Client: My target is a toxin from Pseudomonadota, or possibly one domain of it, and my binder is a nanobody.

Target: MKDGLFEYDPEKDAANRLKHGLSLEVARRIDWNHVTVIPDRRHDYQEPRYQIYGKVLDRLHVLIVTPRGGVLRIISLRKANRREVIQYG

Starting nanobody: EVQLVESGGGLVQAGGFLRLSCELRGSTSSDKGRAWFRQAPGKEREFVAGMGEITFYSEFVKGRFTISRDNAKSTVYLQMSSLKPEDTAIYFCARNSSRIIDVESDQYDYWGRGTQVTVSS

Predicted starting complex, target first:
Amino acid sequence: MKDGLFEYDPEKDAANRLKHGLSLEVARRIDWNHVTVIPDRRHDYQEPRYQIYGKVLDRLHVLIVTPRGGVLRIISLRKANRREVIQYG
Amino acid sequence: EVQLVESGGGLVQAGGFLRLSCELRGSTSSDKGRAWFRQAPGKEREFVAGMGEITFYSEFVKGRFTISRDNAKSTVYLQMSSLKPEDTAIYFCARNSSRIIDVESDQYDYWGRGTQVTVSS
Repeated sequence: MKDGLFEYDPEKDAANRLKHGLSLEVARRIDWNHVTVIPDRRHDYQEPRYQIYGKVLDRLHVLIVTPRGGVLRIISLRKANRREVIQYG
Repeated sequence: EVQLVESGGGLVQAGGFLRLSCELRGSTSSDKGRAWFRQAPGKEREFVAGMGEITFYSEFVKGRFTISRDNAKSTVYLQMSSLKPEDTAIYFCARNSSRIIDVESDQYDYWGRGTQVTVSS
């Protein structure tokens, strides 16, 4: 099964729309052949999180995701700021 | 039985190029994720690039390396350019059991023996 590679909580989607003006569905439009991943190495019992930088129509975005059993759970998504574009863009 | 065989390493001057190969032998039905890690002396193994249903690159590569695959040969490549002395390491190919590439080495069930890359200044 190839669809279902991405998932998200509807409440996280609503929060992301309110905070960033973007649906988490936008993750499906990322060019997933050219993404940069940065592990978020928090201590204690927090589950692993990645920062992923990738483009939608030539505009760099950053996602926070967590891997779950062969899918990526999208936690948040926003456009990259200028510093991030310079470094990862 | 499943084997990962790396090749293509060597000694190269800074600014140079290398192409590493990772051939999967013994199974073509388990086309999960395949990734490159590297380990410099005295350091922990770190993720470089991986390819599954999506492709991840570490921030260290900054567009200098490109991962690709040739499914007919069950082979994944790492094209390395603009090499720097800090890229000197043993490069390992790994395969995980998931269709999503992971940056953590403990998520991989098969490992090659590695190929040495040495970049002189």

Where is the site?

Consultant: It centers on the target's strand from Val35 to Pro39, with Leu5, Trp32, Tyr50, Leu72 and Tyr88 around it. The nanobody engages it mainly through CDR2 and CDR3. Numbering is sequential along each chain, not an antibody scheme. All structures and binding effects here are computed, not measured.

Client: What does Glu59Gln + Val103Tyr do to the nanobody?

Consultant: Glu59 touches target Ile38 and hydrogen-bonds to Tyr88; Val103 rests on target Val37, Pro39 and Tyr50. Predicted affinity falls, and the binder has no reliable placement. Either the lost charge or the added bulk could be responsible.

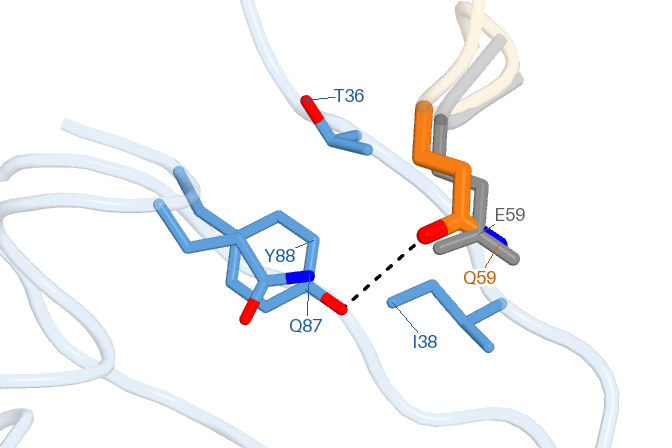
Glu59Gln near target Ile38 and Tyr88, with the old side chain gray, the new one orange and target residues blue. Here and below, any dashes link polar atoms that lie close in one sampled model; the discussion ignores those that don't recur across predictions.

Client: And Ile54Thr?

Consultant: Ile54, in CDR2, leans against target Trp32. The variant comes out far behind in the prediction, its position uncertain. Threonine is smaller and more polar, so probably covers the aromatic ring poorly.

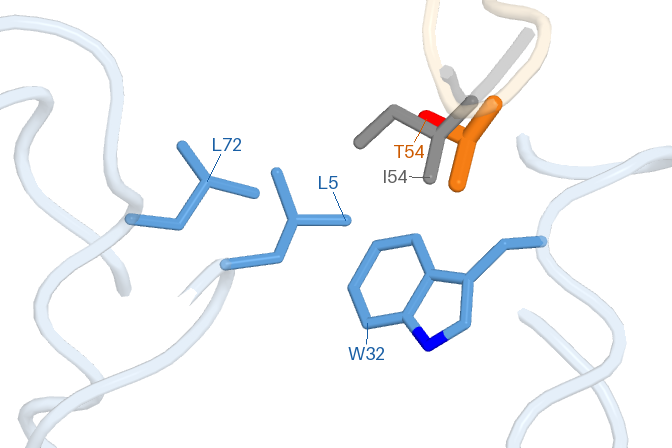
Ile54Thr overlaid on the earlier pose, near target Trp32.

Client: Ile54Ser + Tyr57Phe?

Consultant: Alongside Ile54's contact, Tyr57 makes backbone hydrogen bonds with target Val35 and Val37. Predicted affinity falls sharply, and no dependable pose emerges. Phenylalanine keeps those backbone groups, making serine the likelier cause.

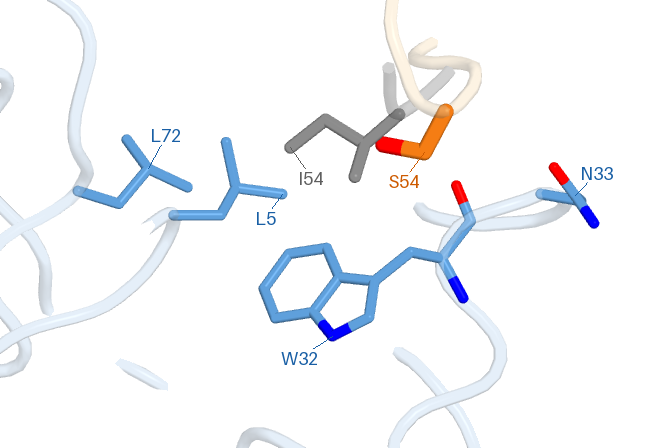
Ile54Ser overlaid on the earlier pose, near target Leu5 and Trp32.

Client: What about Ile54Val + Ser58Asp + Arg99Pro?

Consultant: Ile54 meets target Trp32, Ser58 grazes target Thr36 and Val37, and Arg99 lies against target Leu5. The prediction puts this far behind, with the docking unresolved. A shorter side chain, a new charge and a constrained backbone are all suspects.

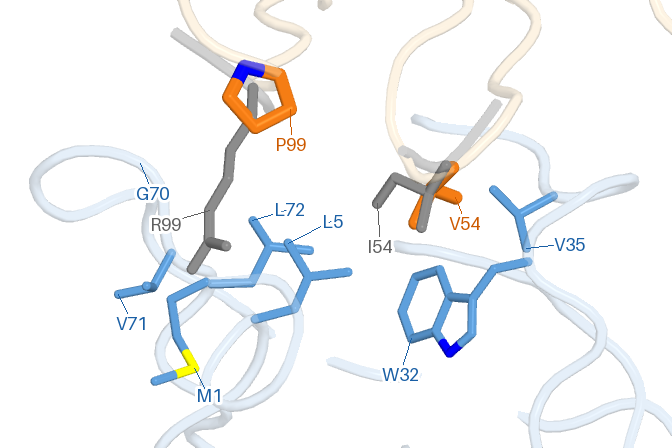
Arg99Pro and Ile54Val overlaid on the earlier pose, near target Leu5 and Trp32.

Client: Phe56Tyr?

Consultant: Phe56 nestles among target Trp32, Val35, Val37 and Ile52. Predicted affinity falls steeply, leaving no trustworthy pose. This hydrophobic patch may lack room or a partner for the added hydroxyl.

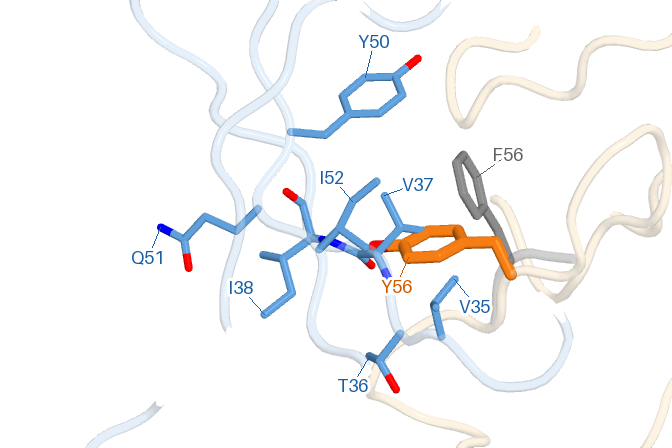
Phe56Tyr overlaid on the earlier pose, near target Val35, Val37 and Ile52.

Client: Ser58Ala + Gln107Lys?

Consultant: Ser58 brushes target Thr36 and Val37, while Gln107 has no lasting contact. The pair comes out ahead in the prediction and becomes the running best. Both positions keep their marginal roles, but the binder's Glu59 now also presses against target Tyr88. That may help, though neither mutation can be credited alone.

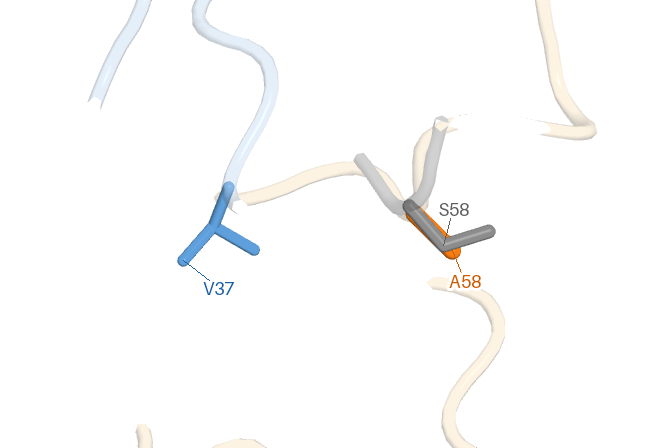
Ser58Ala beside target Val37.

Client: On that background, Tyr57His?

Consultant: Tyr57 pairs its backbone with target Val35 and Val37. Here predicted affinity falls. Histidine retains those hydrogen bonds, so the contacts don't explain the loss.

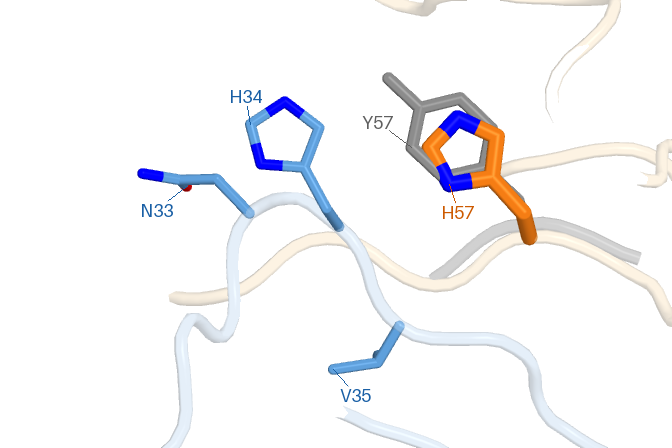
Tyr57His near target Asn33, His34 and Val35.

Client: Glu59Arg + Arg99Gly + Asp102Pro?

Consultant: Glu59 hydrogen-bonds to target Tyr88, Arg99 here to the backbone of target Asp3, and Asp102 to target Tyr50. This variant lands far behind in the prediction, without a settled placement. Disturbing all three polar contacts together is a plausible cause.

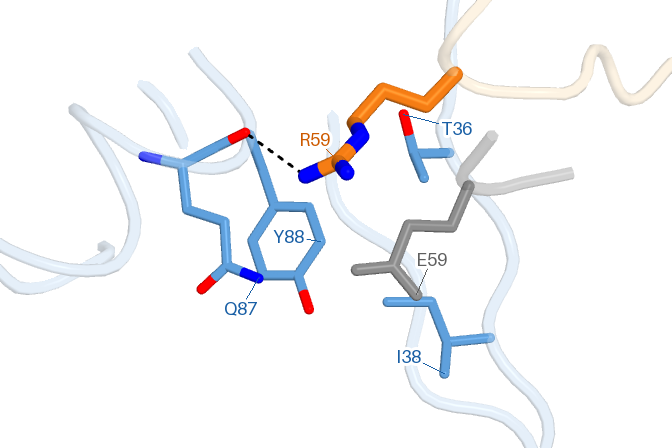
Glu59Arg near target Ile38 and Tyr88.

Client: Ile54Gln + Ser98Ile + Ile100Leu?

Consultant: Ile54 now touches target Trp32 and Leu72, Ser98 skims target Gly70, and Ile100 lies across target Leu5, Gly70, Val71 and Leu72. Predicted affinity falls a long way, and the pose is uncertain. Polar glutamine may suit that surface poorly, though the other mutations could contribute.

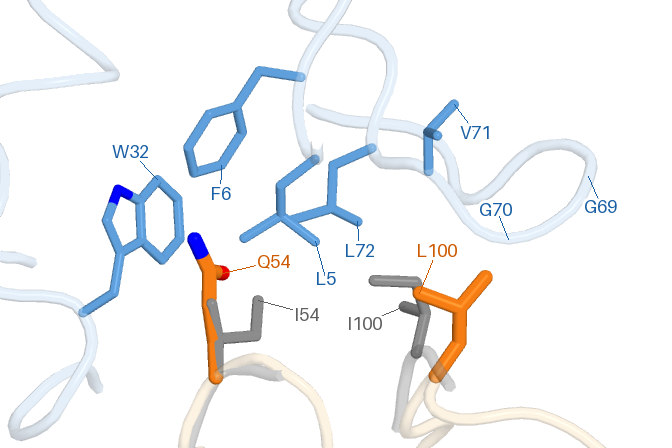
Ile100Leu and Ile54Gln overlaid on the earlier pose, near target Leu5, Trp32 and Leu72.

Client: How about Tyr57Thr + Arg99Leu?

Consultant: Tyr57 bonds to the target's strand and Arg99 to its Asp3 backbone. The result is far behind in the prediction, with no clear binding arrangement. Threonine drops the ring and leucine cannot make arginine's side-chain hydrogen bond; either might matter.

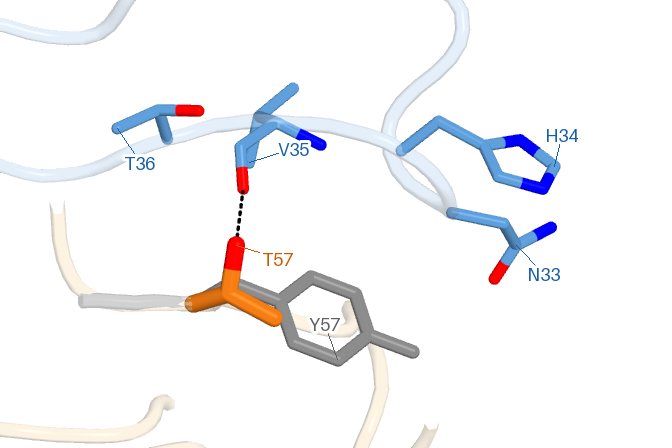
Tyr57Thr near target His34 and Val35.

Client: Thr55Gln + Arg99Ser + Ile100Val?

Consultant: Thr55 bonds backbone to backbone with target Trp32 and touches Asn33. Arg99 reaches target Asp3, and Ile100 covers target Leu5 and Gly70 to Leu72. Predicted affinity falls heavily, and the binder cannot be placed reliably. Shortening two CDR3 side chains may weaken the packing, but Gln55 could share the blame.

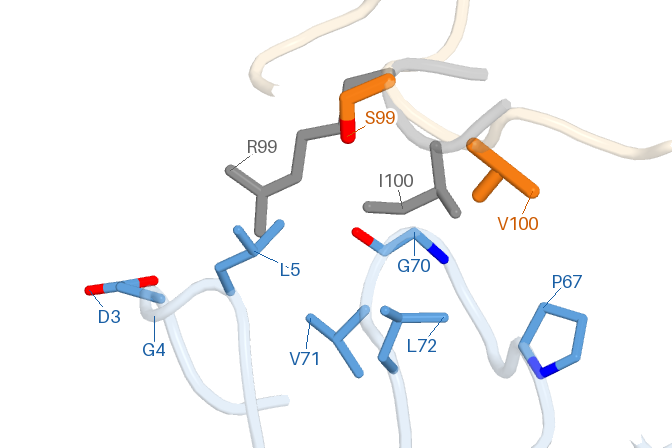
Ile100Val and Arg99Ser overlaid on the earlier pose, near target Asp3, Leu5 and Leu72.

Client: Ile54Thr + Ser98Asn?

Consultant: Ile54 contacts target Trp32 and Leu72, while Ser98 just reaches target Gly70. The pair trails far behind in the prediction, its pose undetermined. Ile54Thr alone does likewise, so it probably suffices as an explanation.

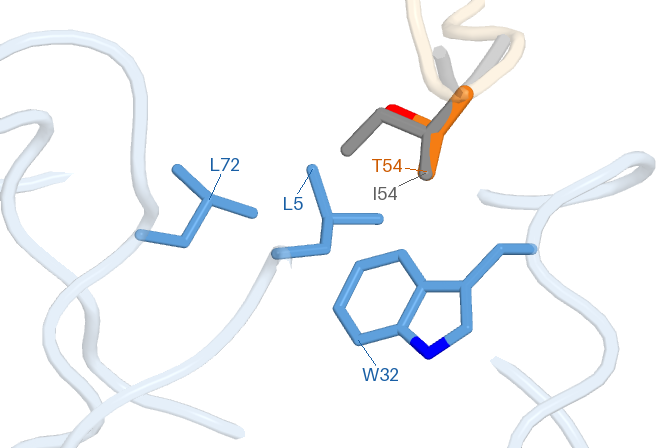
Ile54Thr overlaid on the earlier pose, near target Trp32 and Leu72.

Client: Phe56Met + Asn96Ile + Ser98Phe?

Consultant: Phe56 occupies the patch around target Val35 and Val37, Asn96 has no consistent contact, and Ser98 grazes target Gly70. Predicted affinity rises greatly, making this the running best. Met56 touches target Val35, Val37 and Leu72, giving up Trp32 and Ile52. Phe98 settles against target Gly70, and Ile96 stays out of contact. Flexible, nonpolar methionine may fit better, and glycine leaves backbone exposed for a larger side chain to cover, but their contributions cannot be separated.

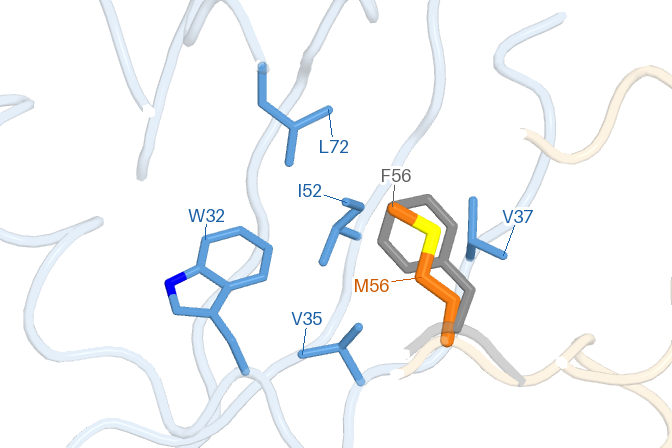
Phe56Met among target Trp32, Val35, Val37, Ile52 and Leu72.

Client: From there, Ile101Pro?

Consultant: Ile101, in CDR3, makes no sustained target contact. The variant comes out ahead in the prediction and takes over as the running best. Pro101 makes none either, but the binder's Glu104 regains its starting salt bridge with target Arg41. Proline may stiffen the loop in a useful shape.

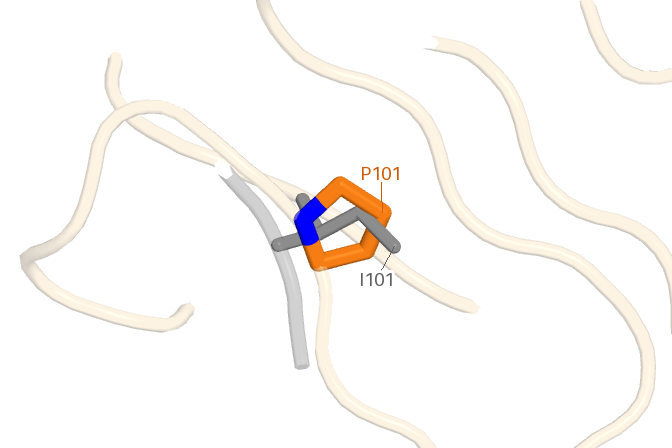
Ile101Pro, with no target residue close enough to be drawn.

Client: Val103Lys?

Consultant: Val103 sits against target Val37, Pro39 and Tyr50. Predicted affinity falls markedly. The binder adopts a different pose, with Lys103 touching target Gly70 and Val71 and bonding to Gly70 through the backbone. A long, charged side chain probably fits the original nonpolar spot badly.

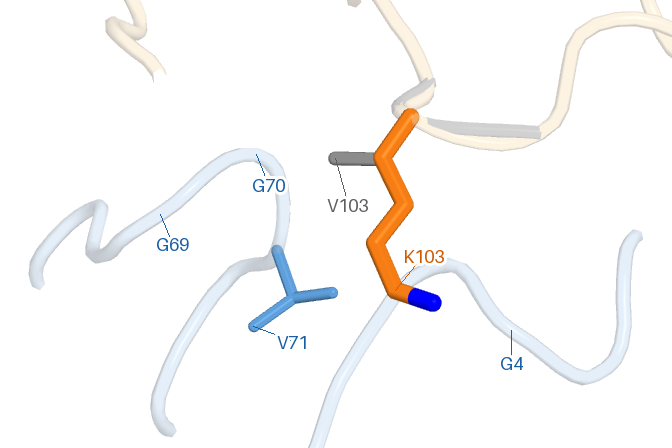
Val103Lys near target Gly70 and Val71, with the old binder overlaid on the new pose.

Client: Glu53Phe + Ile54Phe + Arg99Tyr?

Consultant: Glu53 and Arg99 both touch target Leu5, and Ile54 meets target Trp32. In the prediction this finishes far behind, lacking a credible pose. Three new rings may crowd that corner.

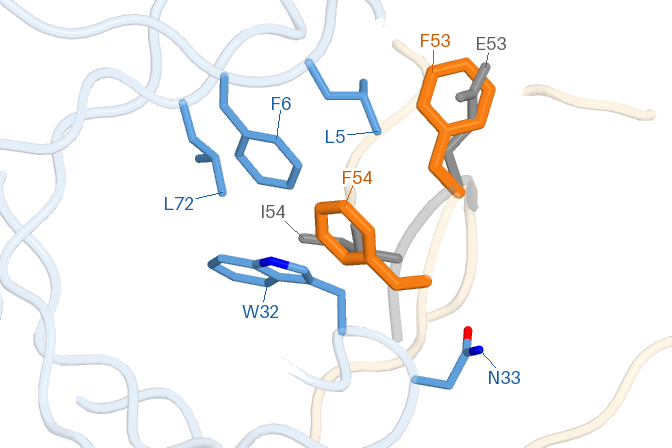
Ile54Phe and Glu53Phe overlaid on the earlier pose, near target Leu5 and Trp32.

Client: Tyr57Phe by itself?

Consultant: Tyr57 still bonds to the backbone of target Val35 and Val37. Predicted affinity is about unchanged, so the running best stays. Phenylalanine preserves those bonds. The hydroxyl seems dispensable, while the histidine result suggests that the kind of ring matters.

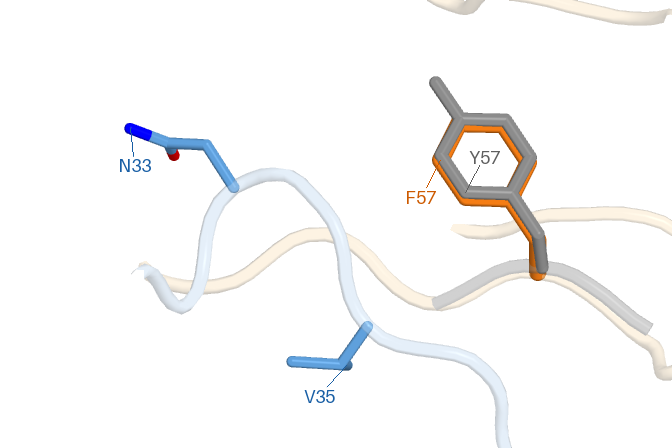
Tyr57Phe near target Asn33 and Val35.

Client: Phe98Leu + Arg99Lys?

Consultant: Phe98 covers target Gly69 and Gly70, and Arg99 rests on target Leu5. The pair comes out roughly level in the prediction and is not carried forward. Leu98 covers the same glycines, while Lys99 only brushes Leu5. Position 98 apparently needs no aromatic ring.

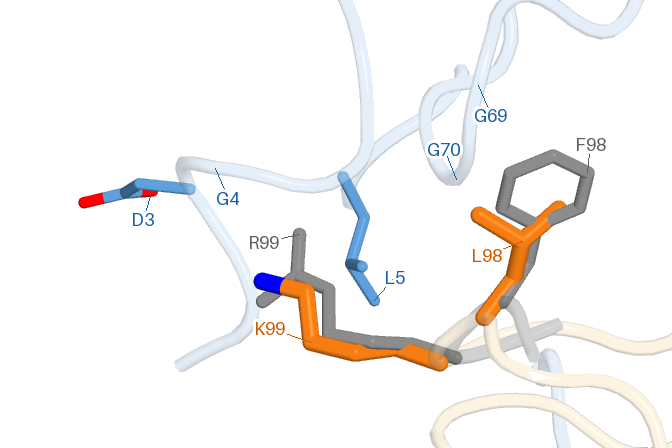
Phe98Leu and Arg99Lys near target Leu5, Gly69 and Gly70.

Client: Which design is best overall?

Consultant: The one carrying Phe56Met + Ser58Ala + Asn96Ile + Ser98Phe + Ile101Pro + Gln107Lys. It comes out far ahead of the start in the prediction, with a confidently modelled interface.

Its sequence: EVQLVESGGGLVQAGGFLRLSCELRGSTSSDKGRAWFRQAPGKEREFVAGMGEITMYAEFVKGRFTISRDNAKSTVYLQMSSLKPEDTAIYFCARISFRIPDVESDKYDYWGRGTQVTVSS

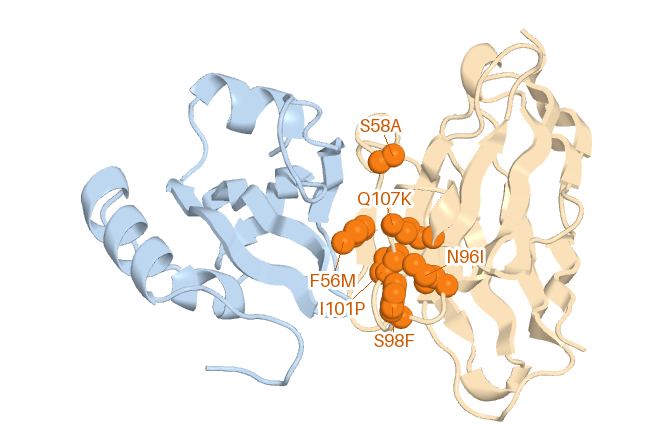
The final complex, with the target pale blue, the binder pale orange and side chains that differ from the start as orange spheres.

Client: So what does this target want from a binder?

Consultant: The predictions favor a CDR2 whose backbone, at binder positions 55 and 57, pairs with target Trp32, Val35 and Val37. Beside it they favor isoleucine at 54 against target Trp32, nonpolar methionine at 56, and tyrosine or phenylalanine at 57.

In CDR3, they favor phenylalanine or leucine at 98 over the target's glycines, proline at 101, and the aliphatic Ile100 and Val103. The best design also keeps Arg99 by target Leu5, and the binder's acidic Glu59, Asp102 and Glu104 facing target Tyr88, Tyr50 and Arg41 respectively, though none of these four is changed alone.

The clearest things to avoid, as predicted, are threonine at 54, tyrosine at 56, histidine at 57 and lysine at 103. Every variant replacing Ile54 comes out far behind in the prediction, although most carry other mutations too.